The target is the bacterial sulfur carrier protein ThiS: MTLTVNGEPHPWREGLTVAALLEEKTFSFPLKIVLVNKRLVKKGEQSATLLEDGDVVEVVHLIGGG

The starting antibody Fv, numbered sequentially along each chain, is: VH: EVQLVESGGGLVQPGGSLKLSCAASGFIDDDNVYHWVRQASGKGLEWVGRIMSKQVGYATAYAASMRGRLTISRDDSKNTAFLQMNSLKSDDTAMYYCVIRENVEFSQWGQGTLVTVSS VL: DIVMTQSPLSLSVTPGEPASISCRSSQSLQVHPGLSLLEWYLQKPGQSPQPLIYLSSERSSGVPDRFSGSGSGTDFTLKIIRVEAEDAGTYYCMQILGLISTFGQGTRLEIK

Backbone model:
């Protein structure tokens, strides 16, 4: 049971949130855009957004400084 | 909600220096970025510079027209950002706004502080 | 620096009619398919600017759904479906892709 993060497999489990995924991936740069199945997930929604088996997650880091 | 109050504006002679402050209050994410934006009377908005969070080393960037004359700093213990301006010229006369950003989806502007550079 | 060019620089609209404001960048602002680092702001008379749109098409919190942003890469549009009197002011686009952010020159919207 897996989902995809930036083209790489990641284990999926029941109850996995977007926020938990970002923490597990150790994405340390604070400025980022997160998409789940092409839909934007805002920072304020991430702790309440559940991921499903097979989801496609894309994380875009904003290096230019916002 | 975050609230911003700029201060430190006033009248200064050409060649002089001035330090502006931007005090933030309310709930403040530790990933925030402070920006300074200015607006001359009757003119458009001009981005001046910004300072990033501690997590990314307080990295600064400045508009090309202002580079070498400005220093942006911050004191997170006081939730305050600063804009130090040196070698001021008459065309630096403007309202100076502080802007706090938290990621891409949130920005909050202060009410501005007026800087007048005149002999 | 990334140059932002707005058109028109001024327009006058009857309440209830649509308005459309264009913004072009000197280089692509795209960071992902369908996502560009382009923002729209409104400065009402005597006030600080307020955010309207981020990521070229996402409405900021509290912004009415009569405002919409569209476009990709270098060409962007802000639309107001049915203009209201409170929409009067100057609209700015801004890019945040570069280390140095830049604004368009502004578009003044007047209500007839």
């Amino acid at each position: 049971m897996t989902l995809t993060v930036n083209g790489e497999p990641h284990p999926w489990r029941e109850g996995l949130t977007v926020a938990a995924l970002l923490e597990e991936k150790t994405f340390s740069f604070p400025l980022k855009i997160v998409l789940v199945n092409k839909r934007l997930v805002k920072k304020g929604e991430q702790s309440a957004t559940l991921l499903e088996d097979g989801d496609v997650v894309e994380v875009v880091h904003l290096i230019g400084g916002g | 909600e975050v609230q911003l109050v700029e201060s430190g504006g006033g009248l200064v002679q050409p060649g002089g220096s001035l330090k502006l402050s931007c005090a933030a209050s309310g709930f403040i994410d530790d990933d925030n970025v402070y920006h300074w934006v200015r607006q001359a009377s009757g003119k458009g908005l001009e981005w001046v510079g910004r300072i990033m969070s501690k997590q990314v080393g307080y990295a600064t960037a400045y508009a090309a027209s202002m580079r070498g004359r400005l220093t942006i700093s911050r004191d997170d213990s006081k939730n305050t950002a600063f804009l130090q301006m040196n070698s001021l010229k008459s065309d630096d006369t403007a309202m100076y706004y502080c802007v706090i950003r938290e990621n891409v989806e949130f920005s909050q502007w202060g009410q501005g502080t007026l800087v007048t550079v005149s002999s | 620096d990334i140059v932002m060019t707005q058109s028109p620089l001024s327009l006058s609209v009857t309440p209830g009619e649509p308005a459309s404001i264009s913004c072009r960048s000197s280089q692509s602002l795209q960071v992902h398919p369908g996502l560009s680092l382009l923002e729209w702001y409104l400065q009402k008379p005597g006030q600080s600017p307020q955010p309207l749109i981020y990521l070229s098409s996402e409405r900021s919190s509290g912004v009415p759904d009569r405002f919409s942003g569209s476009g990709s890469g270098t060409d962007f549009t802000l639309k107001i479906i049915r203009v209201e009197a409170e929409d009067a002011g100057t609209y700015y686009c801004m890019q945040i892709l570069g280390l140095i952010s830049t604004f368009g020159q502004g578009t003044r919207l007047e209500i007839k």

All structures and all changes in binding described here come from computation, not experiment.

## Variant 1: CDR-H3 and CDR-L1

Heavy-chain p.Arg101Asn / light-chain p.Leu37Tyr gives a poorer predicted binder, so the starting design remains the parent sequence. Asn101 trades arginine's hydrogen bond to the backbone of target Gly66 for contact with target Leu31. Tyr37 keeps leucine's contact with target Leu62, reaches Ile33 and bonds to the His61 and Leu62 backbone. However, the antibody repositions, and heavy-chain Met52, Gln55 and Asn103 lose contacts. Local gains can come with losses elsewhere.

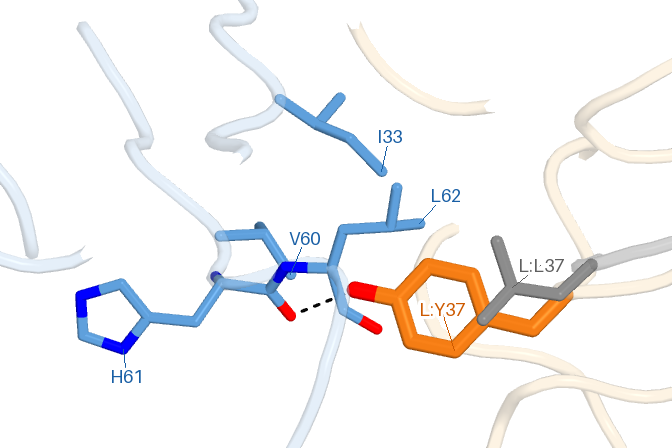
Light-chain p.Leu37Tyr near target Ile33, His61 and Leu62, with the old side chain gray, the new one orange and target residues blue. These views use one predicted model apiece and draw its polar contacts as dashes; a bond that most other predictions lack is treated as absent in the text.

## Variant 2: CDR-H2

Heavy-chain p.Gln55Leu leaves predicted binding about the same and is not kept. Glutamine hydrogen-bonds to the backbone of target Ser28 and rests against Pro30, whereas leucine finds no lasting partner. Those contacts appear dispensable.

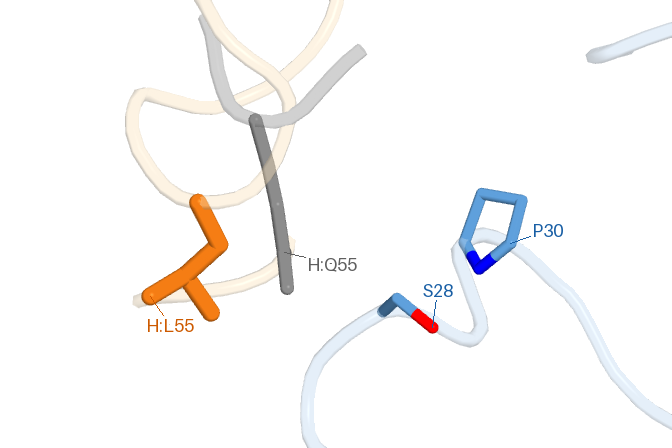
Heavy-chain p.Gln55Leu beside target Ser28 and Pro30.

## Variant 3: CDR-H3

With heavy-chain p.Arg101Phe, predicted binding is essentially unchanged, and the parent sequence stays. The ring lies against target Leu31 instead of bonding to Gly66. Heavy-chain Val104 gains target Ile33 and Leu40, while heavy-chain Asn103 and Glu105 lose hydrogen bonds. Nonpolar gains may offset polar losses.

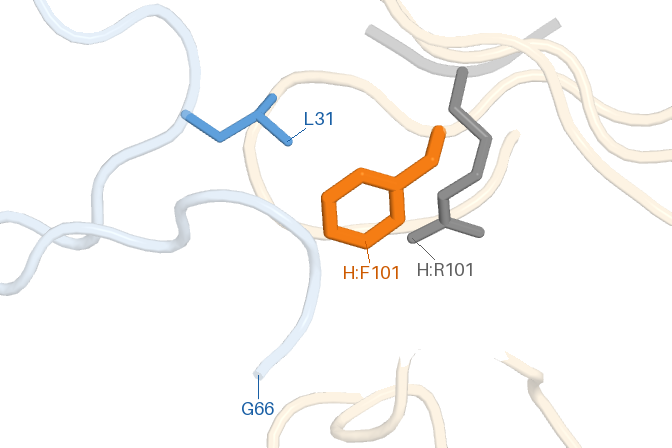
Heavy-chain p.Arg101Phe with target Leu31 and Gly66.

## Variant 4: CDR-H2 and CDR-H3

Heavy-chain p.Gln55Leu / p.Phe106Tyr is neither a better nor a poorer predicted binder and is set aside. Leu55 only grazes target Ser28, and neither ring at 106 holds a contact with ThiS. A new backbone hydrogen bond between light-chain Gly98 and target Gly65 brings no evident net benefit.

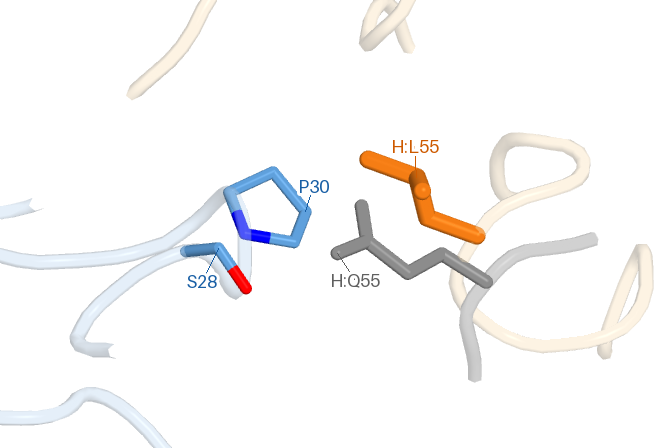
Heavy-chain p.Gln55Leu near target Ser28 and Pro30.

## Variant 5: CDR-H3

Heavy-chain p.Arg101Gln makes little difference to predicted binding and is not adopted. The shorter, neutral glutamine merely brushes target Gly66. Light-chain Tyr54 gains a hydrogen bond to target Lys42 as heavy-chain Glu105 loses its bond to Lys43. Together with the phenylalanine result, this suggests that position 101 needs no positive charge.

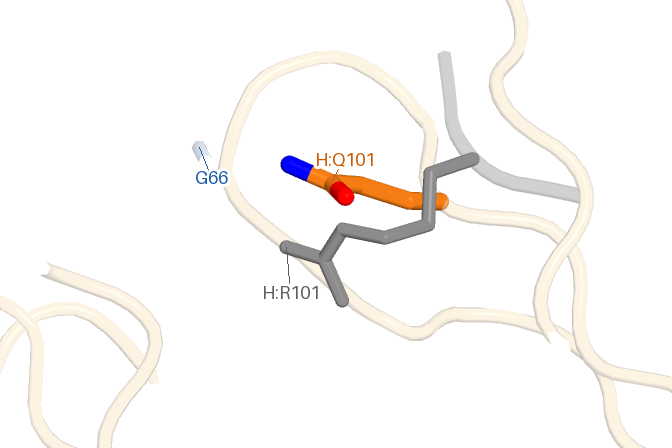
Heavy-chain p.Arg101Gln beside target Gly66.

## Variant 6: CDR-H2 and CDR-L3

Heavy-chain p.Gln55Leu / light-chain p.Gly98Ser is a comparable predicted binder, leaving the parent sequence in place. Leu55 again lacks glutamine's contacts. Where Gly98 skims target Gly64, Ser98 and neighbouring Leu97 form backbone hydrogen bonds with target Gly65. Pairing with this probably flexible tail yields no net gain here.

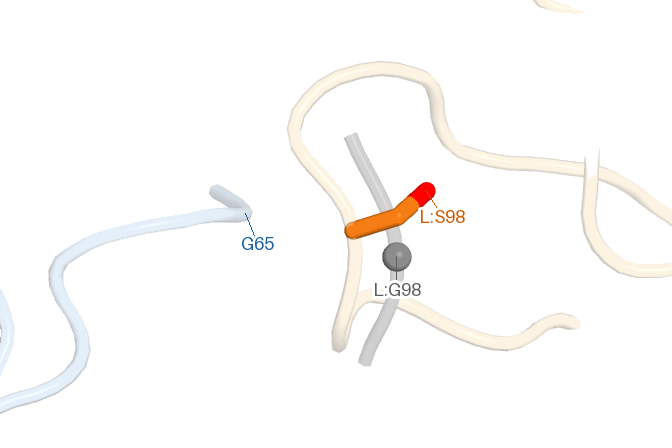
Light-chain p.Gly98Ser next to target Gly65.

## Variant 7: CDR-H2 and CDR-L2

Heavy-chain p.Met52Val / light-chain p.Leu55Trp is a far poorer predicted binder and is discarded. In the parent sequence, Met52 lies against target Leu31 and Gly65, and Leu55 against target Ile33 and Leu40. The variant cannot be placed reliably, so its contacts are unknown. Valine may be too short, tryptophan too bulky, or both.

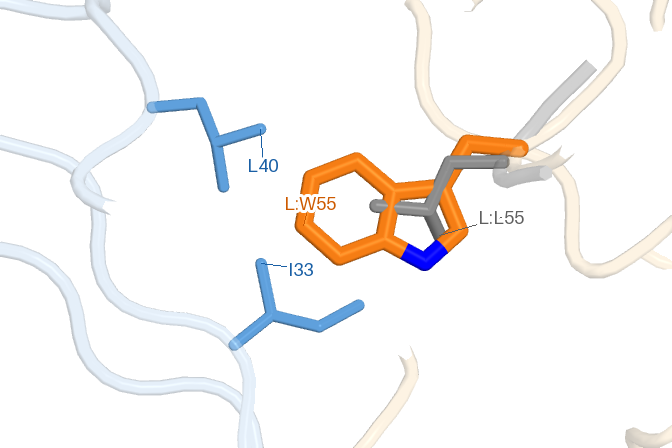
Light-chain p.Leu55Trp with target Ile33 and Leu40.

## Variant 8: CDR-H3

After heavy-chain p.Asn103Val, predicted binding is much as before, and the edit is dropped. Asparagine's hydrogen bond to the backbone of target Lys32 gives way to nonpolar contact with Leu31 and Lys32. That bond seems replaceable.

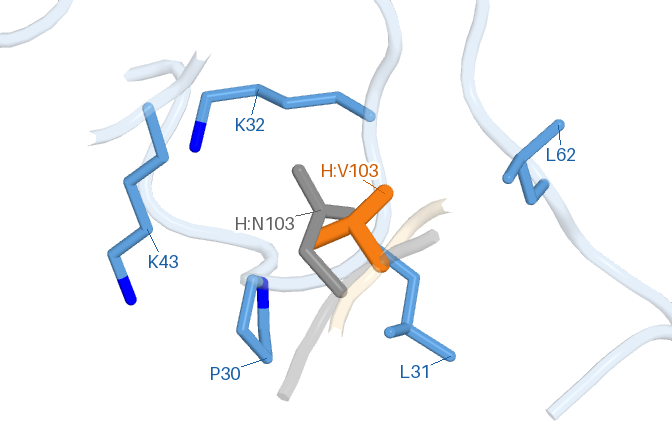
Heavy-chain p.Asn103Val among target Pro30, Leu31, Lys32, Lys43 and Leu62.

## Variant 9: CDR-L3

Light-chain p.Gly98Ser alone is an equivalent predicted binder and is not retained. Like glycine, serine only skims target Gly64. The bonds to Gly65 seen in variant 6 do not recur, so serine does not ensure them.

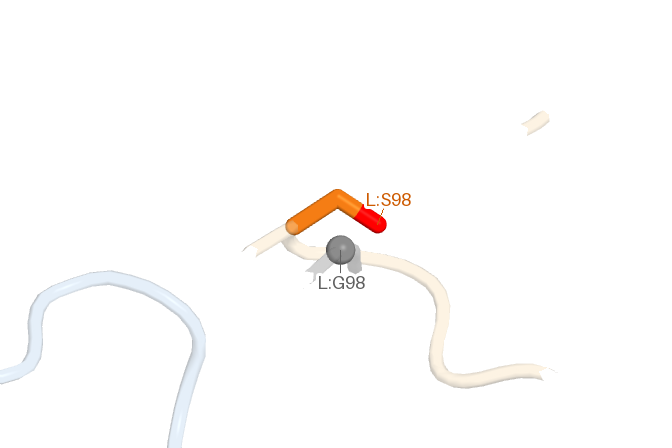
Light-chain p.Gly98Ser, with no target residue near enough to draw.

## Variant 10: CDR-H3 and CDR-L2

Heavy-chain p.Arg101Tyr / light-chain p.Leu55Tyr yields a poorer predicted binder, and the parent sequence stands. The edits replace residues that engage target Gly66 and the Ile33–Leu40 patch, respectively, and no trustworthy binding geometry emerges. Since position 101 tolerates phenylalanine, suspicion falls on a second large ring at light-chain 55, though neither edit is isolated.

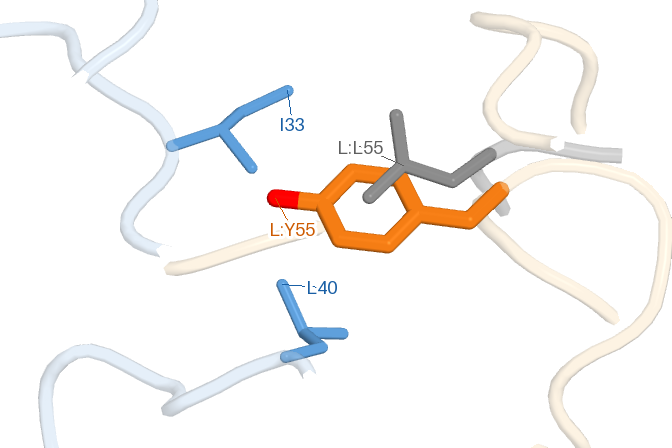
Light-chain p.Leu55Tyr with target Ile33 and Leu40.

## Variant 11: CDR-L2

Light-chain p.Glu58Gln has no clear effect on predicted binding and is not carried forward. Glutamine rests against target Leu40 just as glutamate does, suggesting that the charge matters little beside this nonpolar residue.

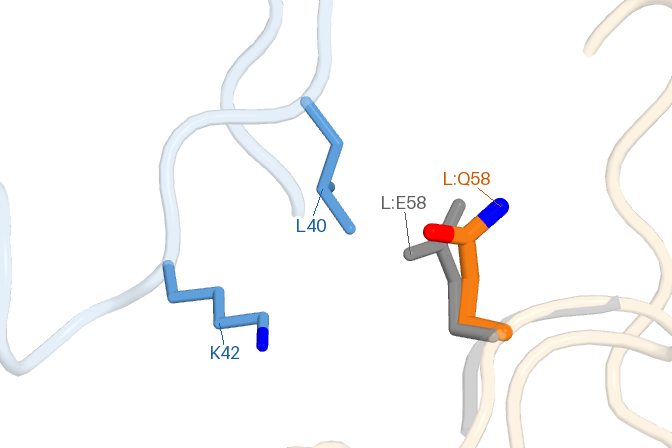
Light-chain p.Glu58Gln near target Leu40 and Lys42.

## Variant 12: CDR-H3

Heavy-chain p.Asn103Ser is a better predicted binder and becomes the parent sequence. Serine gives up the bond to target Lys32 and sits against Lys43. Heavy-chain Arg101 gains contact with target Leu31, Val33 with Gly65 and Gln55 with Ser28. Losses include the salt bridge from heavy-chain Asp31 to target Lys43. Because valine brings no gain here, serine's smaller size may be what lets the loops settle more favorably.

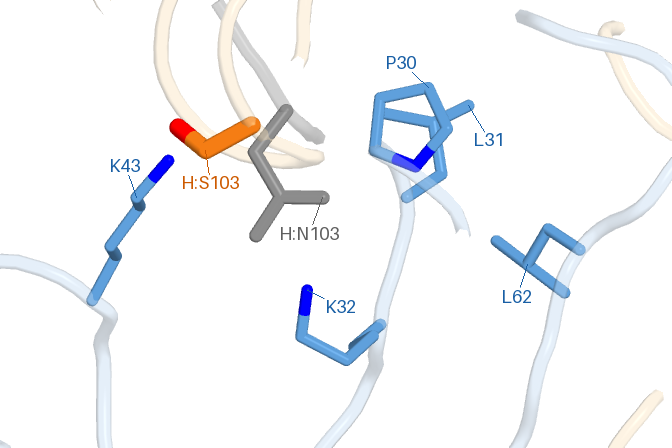
Heavy-chain p.Asn103Ser among target Pro30, Leu31, Lys32, Lys43 and Leu62.

## Variant 13: CDR-L2 and CDR-L3

Light-chain p.Glu58Tyr / p.Leu99Ala gives a better predicted binder, and both edits join Ser103 in the parent sequence. Tyr58 keeps the contact with target Leu40, which light-chain framework Tyr54 now also meets. Leu99 grazes target Ile63 and Gly64, and alanine only the latter. Aromatic cover of Leu40 is a plausible explanation, consistent with glutamine's lack of effect, but the alanine may also contribute.

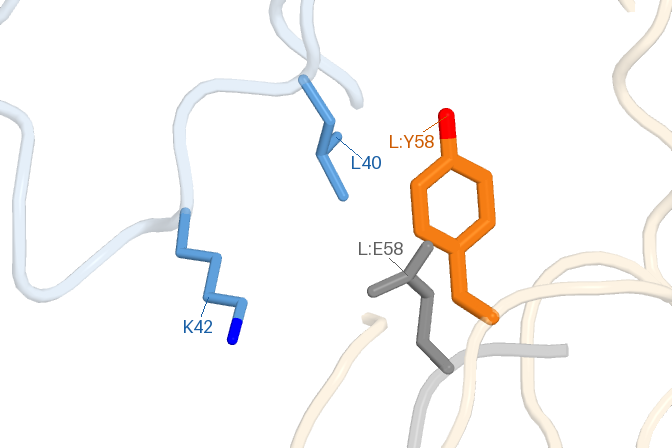
Light-chain p.Glu58Tyr near target Leu40 and Lys42.

## Variant 14: CDR-H1 and CDR-L1

Heavy-chain p.Val33Thr / light-chain p.Leu35Asn is about level with the parent sequence as a predicted binder and is not kept. Threonine, like valine, only brushes target Leu31 and Gly65. Asn35 exchanges nonpolar contact with target Leu35 for a hydrogen bond to target Glu58. The antibody settles differently, and gains such as light-chain Leu55 reaching target Val60 may balance losses such as heavy-chain His35's bond to Gly66.

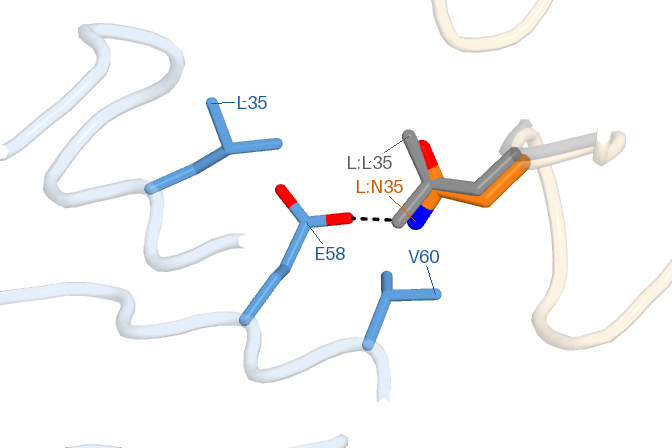
Light-chain p.Leu35Asn near target Leu35, Glu58 and Val60, with the old binder overlaid on the new pose.

## Variant 15: CDR-H3

Predicted binding holds steady with heavy-chain p.Glu105Asp, as does the parent sequence. The shorter aspartate still contacts target Lys42 but loses the hydrogen bond to the Lys43 backbone, which appears to contribute little.

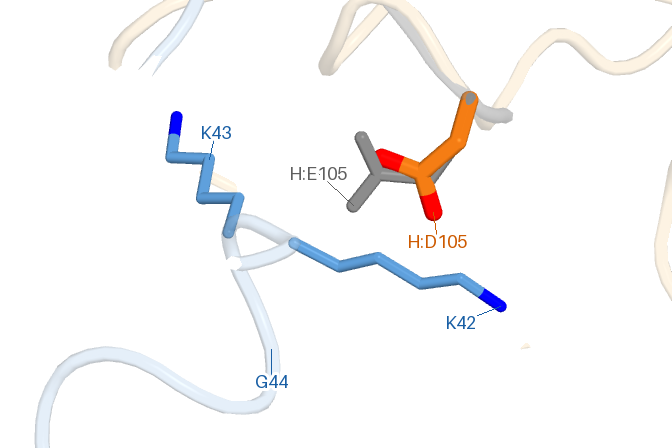
Heavy-chain p.Glu105Asp beside target Lys42, Lys43 and Gly44.

## Variant 16: CDR-H1 and CDR-L3

Heavy-chain p.Val33Ile / light-chain p.Ser101Leu produces a poorer predicted binder and is rejected. Ile33 meets target Leu31 more fully than valine, while Leu101 loses serine's faint contact with target Gly66. Heavy-chain Glu105 gains a salt bridge to target Lys42, but heavy-chain Arg50, Met52 and Arg101 lose their holds on Gly64, Pro30 and Leu31, respectively. Extra bulk from either edit may disturb the fit near the tail.

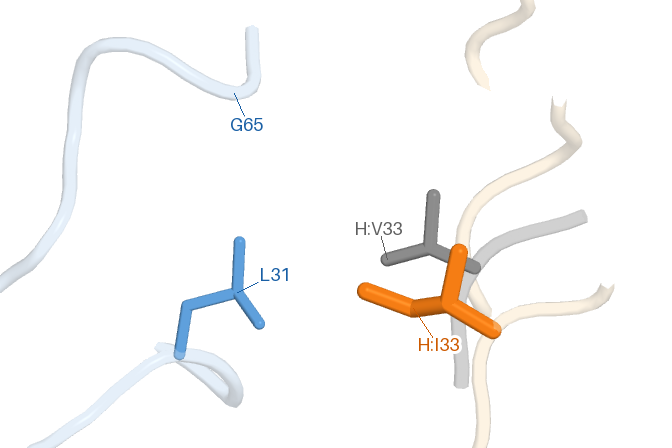
Heavy-chain p.Val33Ile with target Leu31 and Gly65.

## Variant 17: CDR-L1 and framework

Light-chain p.Leu35Phe / p.Tyr54Gln is a poorer predicted binder, so the parent sequence is retained. Phe35 preserves contact with target Leu35 and extends to Leu40, but Gln54 abandons tyrosine's contact with Leu40. Losing that ring may outweigh gaining the other, although the effects cannot be separated.

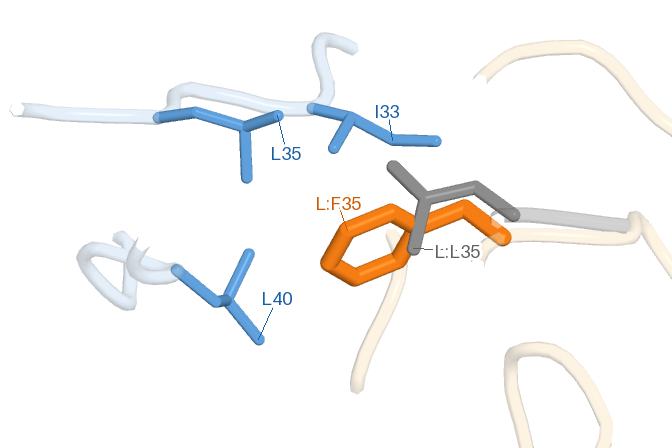
Light-chain p.Leu35Phe beside target Ile33, Leu35 and Leu40.

## Variant 18: CDR-L1

Light-chain p.Leu37Asn makes a much poorer predicted binder and is discarded. Leucine sits against target Leu62, which the similarly sized but polar asparagine scarcely reaches. Heavy-chain His35, Met52 and Arg101 also lose contacts with target Gly66, Pro30 and Leu31, respectively. The leucine pair probably helps seat the whole interface.

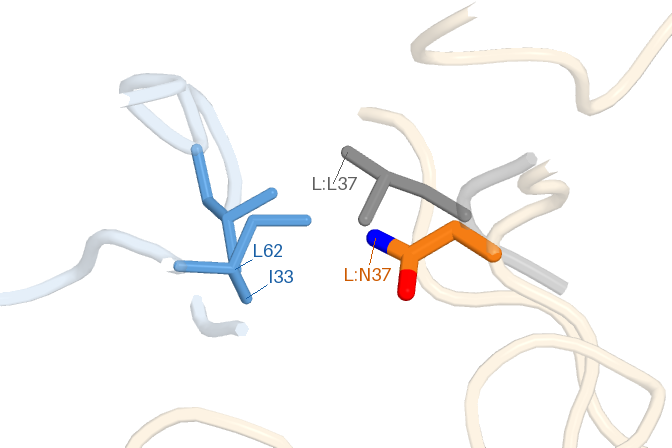
Light-chain p.Leu37Asn near target Ile33 and Leu62.

## The resulting design

The best design is variant 13, carrying heavy-chain p.Asn103Ser and light-chain p.Glu58Tyr / p.Leu99Ala. It is a far better predicted binder than the start, with moderate confidence in its modelled interface.

Its sequence is: VH: EVQLVESGGGLVQPGGSLKLSCAASGFIDDDNVYHWVRQASGKGLEWVGRIMSKQVGYATAYAASMRGRLTISRDDSKNTAFLQMNSLKSDDTAMYYCVIRESVEFSQWGQGTLVTVSS VL: DIVMTQSPLSLSVTPGEPASISCRSSQSLQVHPGLSLLEWYLQKPGQSPQPLIYLSSYRSSGVPDRFSGSGSGTDFTLKIIRVEAEDAGTYYCMQILGAISTFGQGTRLEIK

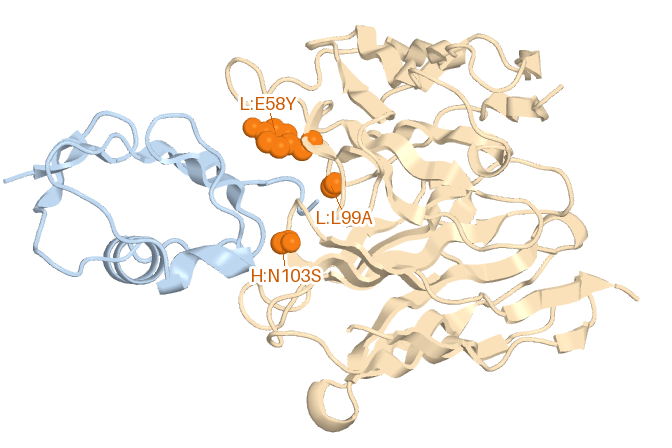
The final complex, with the target pale blue, the binder pale orange and side chains that differ from the start as orange spheres.

## What the predictions favor against ThiS

The predictions favor nonpolar cover of target Leu62, Ile33 and Leu40. Leucine at light-chain 37 has the clearest support, with heavy-chain Val104 alongside it. Leucine at light-chain 55 and tyrosines at 54 and 58 suit Leu40, though that evidence comes from paired edits. At heavy-chain 103, beside target Lys43, small serine is preferred to asparagine or valine.

The best model also holds the target's glycine tail through hydrogen bonds from heavy-chain His35, Arg50 and Arg101, covers Pro30 with Met52 and Val56, and bridges Lys43 with Asp29. Individual polar contacts often prove exchangeable, as at heavy-chain 55, 101 and 105.

Above all, the predictions argue against polar asparagine facing target Leu62. More tentatively, they disfavor large rings at light-chain 55, removing the ring at light-chain 54, shortening heavy-chain Met52 and adding bulk beside the tail.